The starting design was a 92-residue helical minibinder that laid its second helix across a bacteriocin immunity protein from Bacillota. All structures and outcomes here were computed, and none was tested experimentally.

Target: MDKKLTFKELVELVNKICNPKLSDEEVREYIEILEDNVPHPAPSDLLFGNKENLSPEEVVDIALEYEEEK

Starting design: SSAAFKRRQDMLSDQGKVMFLALKYSYEKIAEKNPGLSPKEVVEIILERMKDAPPTSKKALGHFVLALAESSKSPRVRRDLLEMVEIIKALQ

A model of the two together, with the target as the first chain:
């Protein structure tokens, strides 16, 4: 099993994703890394699908604490 | 075309630009996993995930769907996507 990113490293990754100047290739790369390190199946949806805008820390908290519904 | 997506993204706020890219990624992944779905059907899935999302996110989705329509070679697909834009605008 590959090493998992820490909470701090995941927050840094989300901060990178939140850069409006990213290329399509950079966005894909960073989001794929995020997906590989969290149980949430679609963590990029947390950037646009929530009632409130989430901070990077909140995105990571939700992505790590995700539990599949019954 | 790539130019249509860039143009529509550039019209958004900094936060909207980020949302646009995340939406583009989500669209591509859903389409990849579901090759039988039309562009309209993929957008409908995304819109359902965003039903409670703030206006900024819905505006970014609208711009993304416009770019899809503008880049489409199929008149039918273009028409369907333009109809989706009107639905998205009504939800703001």
């Amino acid at each position: 099993m590959d090493k998992k990113l820490t909470f701090k490293e995941l927050v840094e990754l989300v901060n990178k994703i939140c850069n409006p100047k990213l290329s399509d290739e950079e966005v894909r790369e960073y989001i794929e890394i995020l997906e590989d390190n969290v149980p949430h199946p679609a963590p990029s949806d947390l950037l646009f699908g929530n009632k409130e805008n989430l901070s990077p820390e909140e995105v990571v908290d939700i992505a790590l604490e995700y539990e599949e519904e019954k | 075309s790539s130019a249509a997506f860039k143009r529509r993204q550039d019209m958004l706020s900094d936060q909207g630009k980020v949302m646009f890219l995340a939406l583009k990624y989500s669209y591509e992944k859903i389409a990849e996993k579901n090759p039988g779905l039309s562009p309209k059907e993929v957008v409908e899935i995304i819109l359902e995930r965003m039903k409670d999302a703030p206006p900024t996110s819905k505006k970014a989705l609208g711009h993304f769907v416009l770019a899809l329509a503008e880049s489409s070679k199929s008149p039918r697909v273009r028409r369907d996507l333009l109809e989706m834009v009107e639905i998205i605008k009504a939800l703001q």

Helix 2 ran from the target's Pro20 to a charged patch around its Arg28 and Glu35. Binder helices 2, 3 and 4 gathered around the target's Phe48, with the loop after helix 3 alongside.

## Variant 1: M19H/Y25R

The model suggested that M19H/Y25R greatly loosened binding relative to the start. In helix 2, Met19 had touched target Phe48, while the binder's Tyr25 lay across target Arg28, Ile31 and Glu32 and hydrogen-bonded to Glu35. Both replacements were more polar and probably packed poorly, but no reliable pose emerged.

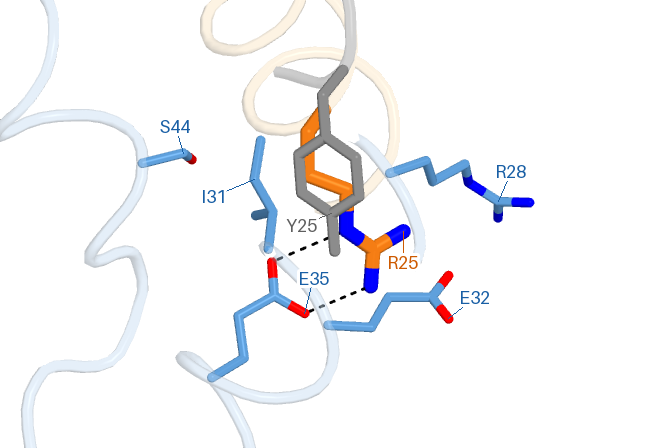
Y25R near target Arg28, Ile31 and Glu35, with the old side chain gray, the new one orange and target residues blue. Throughout, dashed lines are the polar contacts of just the one model drawn; the text follows the consensus of the predictions, so the two can differ.

## Variant 2: L23D/E28N

The L23D/E28N form was predicted to perform far worse than the start, and its placement was uncertain. On helix 2, it put a charge where leucine had met target Phe48 and removed the acid paired with target Arg28. Either could have been costly.

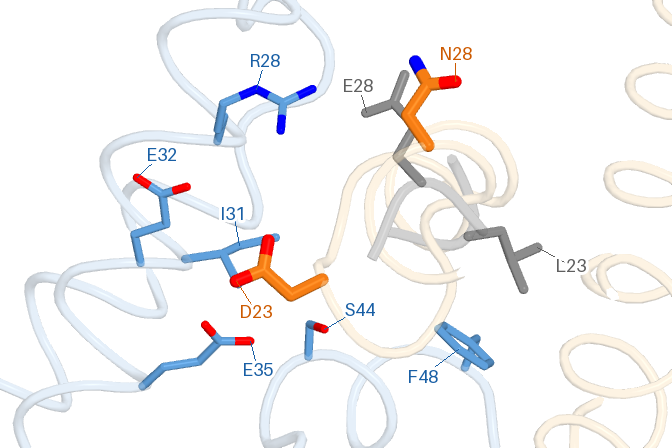
L23D/E28N laid onto the earlier pose, near target Phe48 and Arg28.

## Variant 3: S57A/V65A

With S57A/V65A, predicted binding stayed about the same, so the start was retained. In helix 4, Ala57 still touched target Phe48 but lacked serine's hydrogen bond to its backbone, suggesting that bond was dispensable. Binder position 65 made no steady contact either way.

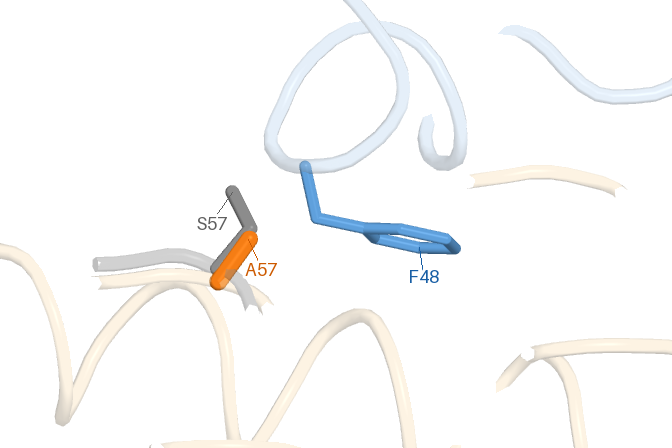
S57A beside target Phe48.

## Variant 4: R49E/A53L

Modeled with the target, R49E/A53L seemed a far weaker binder than the start, with no dependable pose. Arg49 in helix 3 had formed a salt bridge with target Asp45, which glutamate would likely repel. Leucine may also have crowded the binder's loop against target Gly49.

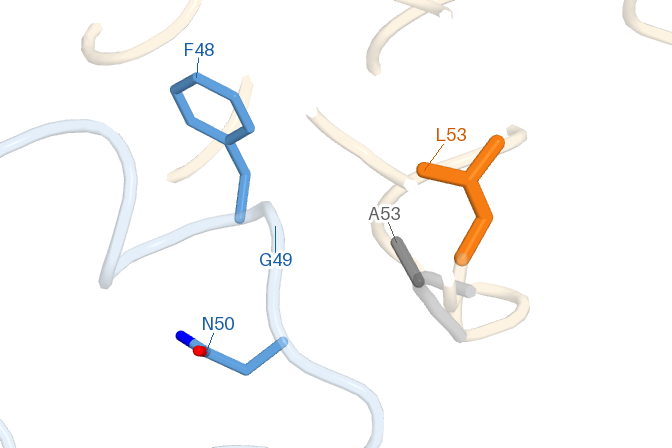
A53L overlaid on the earlier pose, near target Phe48, Gly49 and Asn50.

## Variant 5: A22H/A53N

Making A22H/A53N in the starting design was expected to compromise binding. His22 in helix 2 kept alanine's contacts with target Leu47 and Phe48 and also reached Ile17 and Ile31, while the binder's Asn53 stayed against target Gly49. However, hydrogen bonds to target Asp45 and Asn53 disappeared, perhaps because the larger ring displaced the helix.

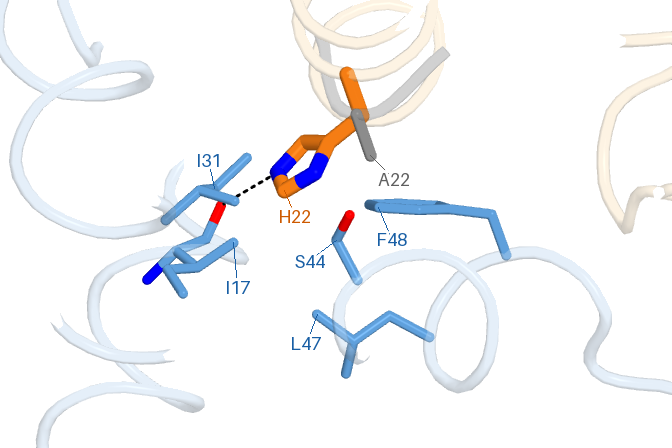
A22H among target Ile17, Ile31, Leu47 and Phe48.

## Variant 6: D14L/V18M/S26D

Modeling suggested that D14L/V18M/S26D bound much more loosely than the start, and gave no convincing pose. In helix 2, Asp14 and Val18 had rested on target Pro20, and the binder's Ser26 had hydrogen-bonded to target Asp45. Replacing that serine would set two acids together, one plausible cause among the three changes.

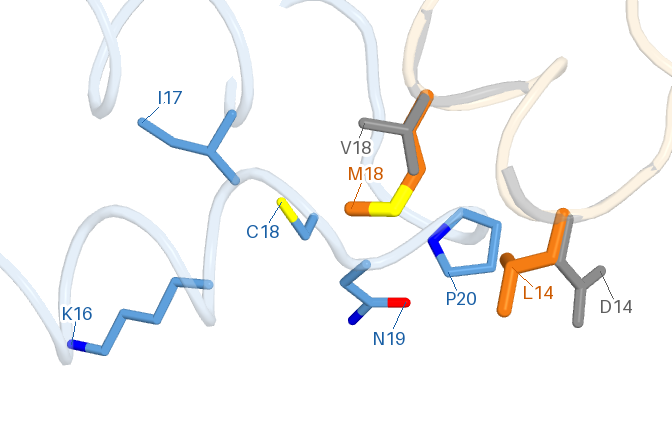
V18M and D14L laid onto the earlier pose, near target Cys18 and Pro20.

## Variant 7: A22S/A53T

The A22S/A53T form fared far worse than the start in the prediction and could not be placed reliably. Serine may have buried an unpaired hydroxyl against target Leu47 and Phe48, while branched threonine may have fitted poorly against target Gly49.

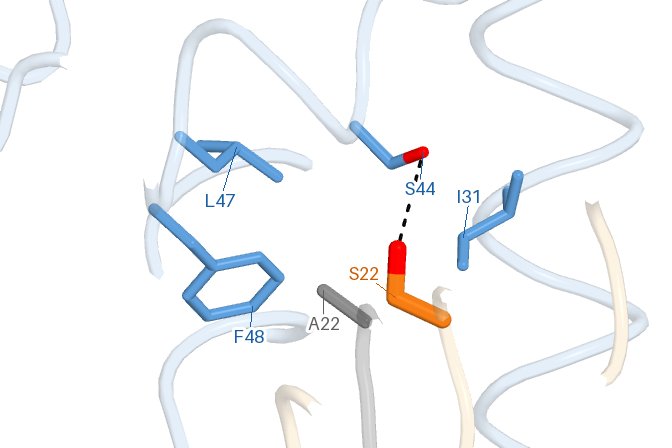
A22S near target Leu47 and Phe48.

## Variant 8: I46L/A53G/K59L

With I46L/A53G/K59L, the binder was predicted to bind more avidly than the start. Leu46 in helix 3 reached target Phe48, which isoleucine had not, while Leu59 in helix 4 made no steady contact. Binder Gly53 only grazed the target, but neighboring Asp52 gained a backbone hydrogen bond with target Lys51, so glycine may have let the loop settle differently. All three changes were carried forward, their separate contributions unknown.

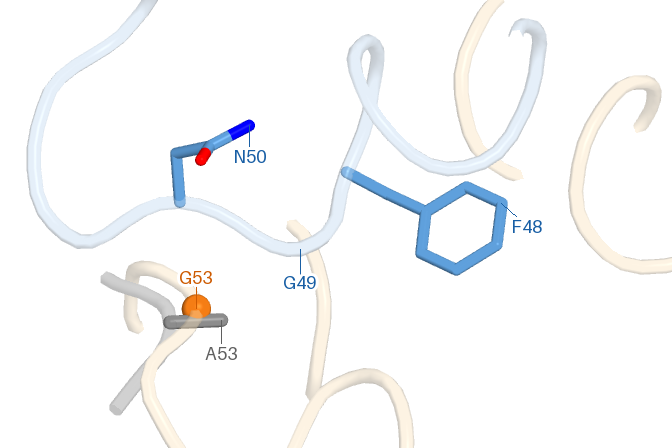
A53G beside target Phe48, Gly49 and Asn50.

## Variant 9: M50I

The modeled M50I variant seemed much weaker than the best design so far. Ile50 in helix 3 still touched target Phe48, but binder Ala22, Ser26 and Leu46 lost contacts with target Leu47, Asp45 and Phe48, respectively. Isoleucine branches near the backbone and probably could not adapt as flexible methionine had.

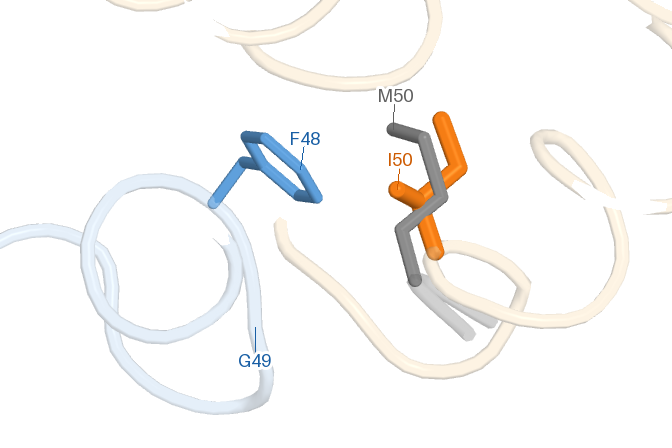
M50I beside target Phe48 and Gly49.

## Variant 10: L21M/Y25R/K29R

Adding L21M/Y25R/K29R to variant 8 was expected to impair binding severely, and no trustworthy pose resulted. Along helix 2, leucine had met target Val27, and lysine had only brushed target Glu35. Losing the tyrosine's broad contact, as in variant 1, was the likeliest cause, though it was never tested alone.

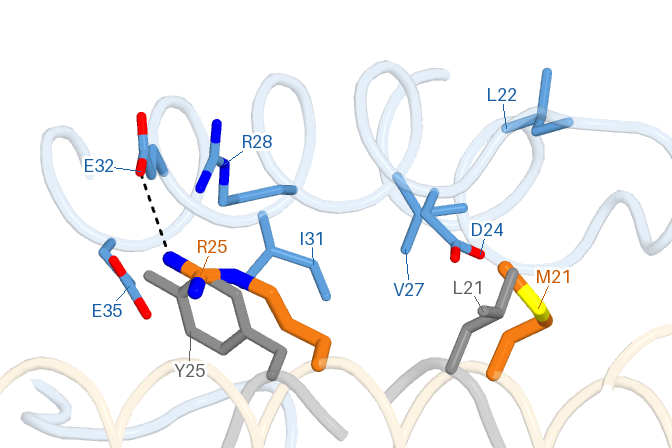
Y25R and L21M near target Val27, Arg28, Ile31 and Glu35.

## Variant 11: V18L/Y25E/D52F

The model indicated that V18L/Y25E/D52F sharply loosened binding versus variant 8, leaving the pose unresolved. Glutamate would replace an aromatic ring with negative charge near target Glu32 and Glu35. The other changes may have disturbed packing on target Cys18 and Pro20 or the backbone bond to target Lys51.

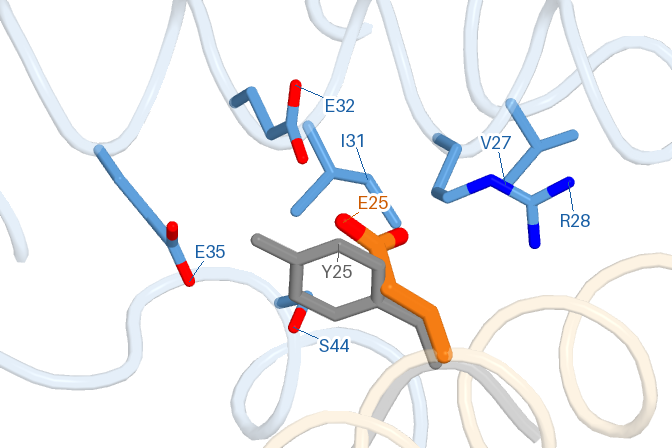
Y25E overlaid on the earlier pose, near target Ile31, Glu32 and Glu35.

## Variant 12: M50A

The M50A form was predicted to outperform the best design so far and was carried forward. Ala50 in helix 3 still touched target Phe48, although binder Leu46 no longer did. The contacts alone did not explain the gain, but a smaller side chain may have given the ring room to settle.

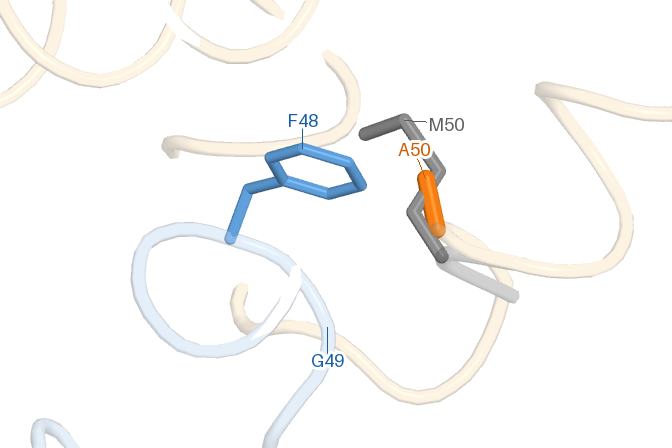
M50A beside target Phe48 and Gly49.

## Variant 13: E28D/P54S

With E28D/P54S, the modeled binder held on more avidly than variant 12. Asp28 in helix 2 preserved the salt bridge to target Arg28. In the binder's loop, Ser54 gained a backbone hydrogen bond with target Asn50, possibly because removing proline freed the backbone and supplied an amide hydrogen. Binder Ser26 also gained contact with target Phe48. Both changes were kept, though neither could be credited alone.

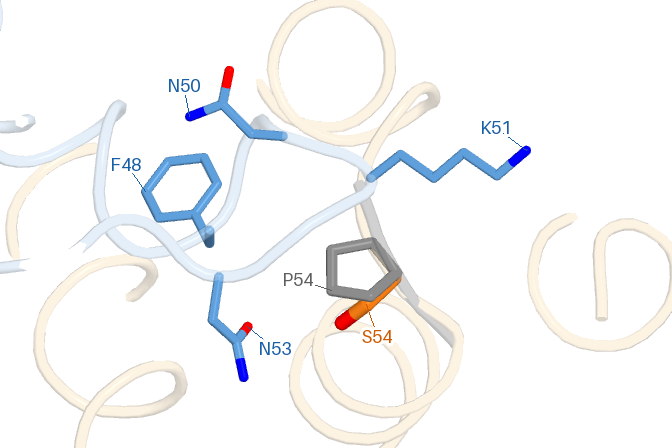
P54S near target Asn50 and Lys51.

## Variant 14: A50Y

Modeled with the target, A50Y seemed far weaker than variant 13 and had no reliable pose. Tyrosine on helix 3 probably took the space needed by target Phe48, consistent with alanine doing best here and pliable methionine being tolerated.

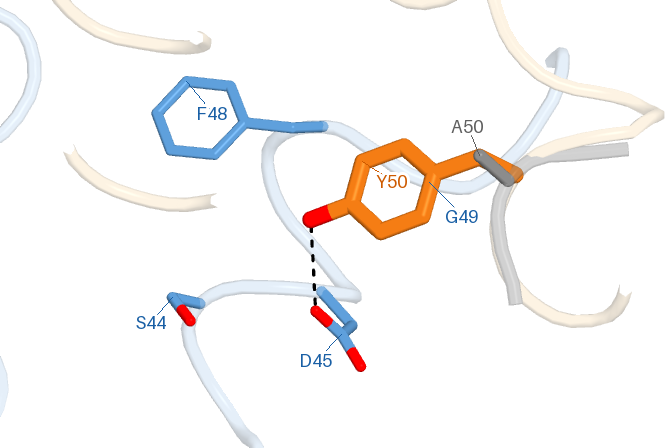
A50Y near target Asp45, Phe48 and Gly49.

## Variant 15: Q15E/G53A/L61F

Introducing Q15E/G53A/L61F into variant 13 was expected to compromise binding badly. Binder Glu15 hydrogen-bonded to target Asn53, the restored alanine touched target Gly49, and Phe61 in helix 4 made no steady target contact. Meanwhile, binder Lys17 left target Pro20, and binder Lys24 lost its salt bridge to target Asp24, hinting that helix 2 had shifted.

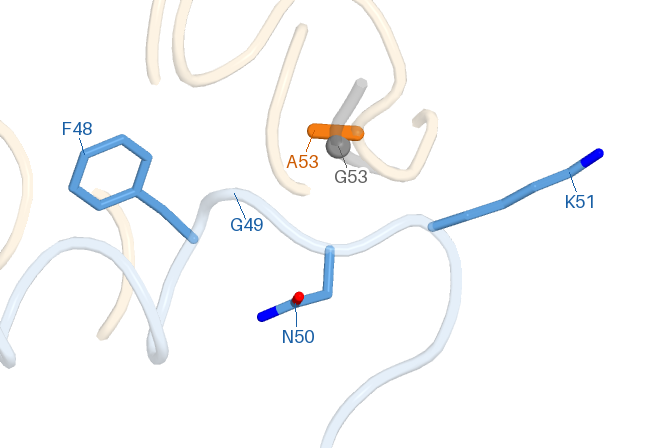
G53A beside target Gly49, Asn50 and Lys51.

## Variant 16: L21K/S57A/L66E

The modeled complex suggested that L21K/S57A/L66E bound much like variant 13, so it was not kept. Lys21 in helix 2 still touched target Val27 and hydrogen-bonded to the target backbone at Pro20 and Leu22. That may have offset losing the salt bridge to target Asp24 and the hydrogen bond to target Phe48. Binder position 66 stayed off the interface.

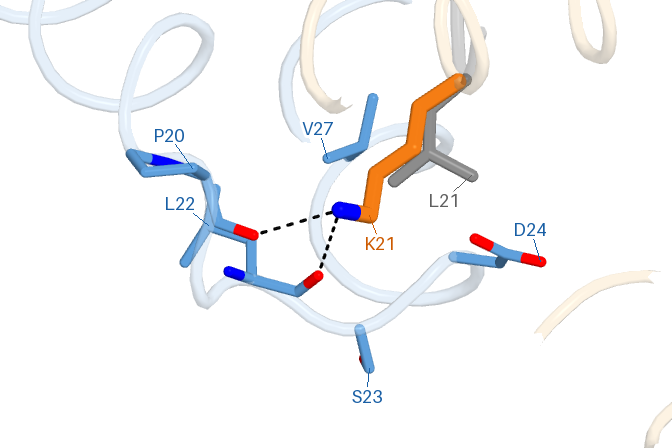
L21K near target Pro20, Leu22, Asp24 and Val27.

## Variant 17: A22L/G53P

The A22L/G53P form was predicted to perform worse than the best design so far. Leu22 in helix 2 touched target Leu47 but not Phe48, and binder Ser26 lost hold of target Asp45 and Phe48. Extra bulk may have lifted the helix, while proline, which only skimmed the target, may have stiffened the loop.

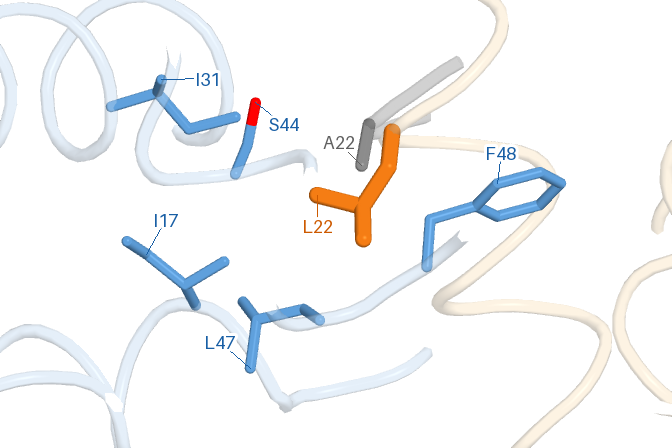
A22L near target Ile31, Leu47 and Phe48.

## What the predictions favored

Variant 13 was the best overall, predicted to bind far better than the start. It carried E28D/I46L/M50A/A53G/P54S/K59L.

Final design: SSAAFKRRQDMLSDQGKVMFLALKYSYDKIAEKNPGLSPKEVVEILLERAKDGSPTSKLALGHFVLALAESSKSPRVRRDLLEMVEIIKALQ

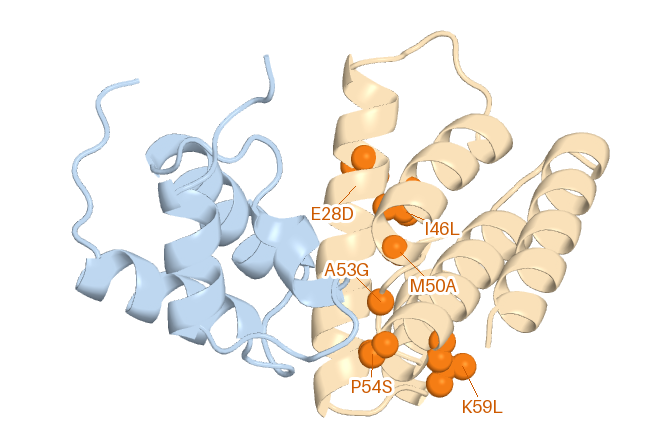
The final complex, with the target pale blue, the binder pale orange and side chains that differ from the start as orange spheres.

The predictions favored a roomy, mostly nonpolar pocket for target Phe48, lined by binder Met19, Ala22, Leu23, Ser26, Leu46, Ala50 and Ser57. The clearest evidence came from single changes at binder position 50, where alanine beat methionine, and isoleucine and tyrosine fared badly.

The other preferences were inferred from combined changes. On the binder, they pointed to alanine at 22, tyrosine at 25 to cover target Ile31 and bond to Glu35, and a loop with Gly53 and Ser54 that paired with the target's backbone. They also supported keeping binder Ser26 and Arg49 facing target Asp45, binder Lys24 facing target Asp24, and an acid facing target Arg28. The things to avoid were rigid bulk or charge in the pocket, larger residues at binder position 53, and new acids opposite the target's own.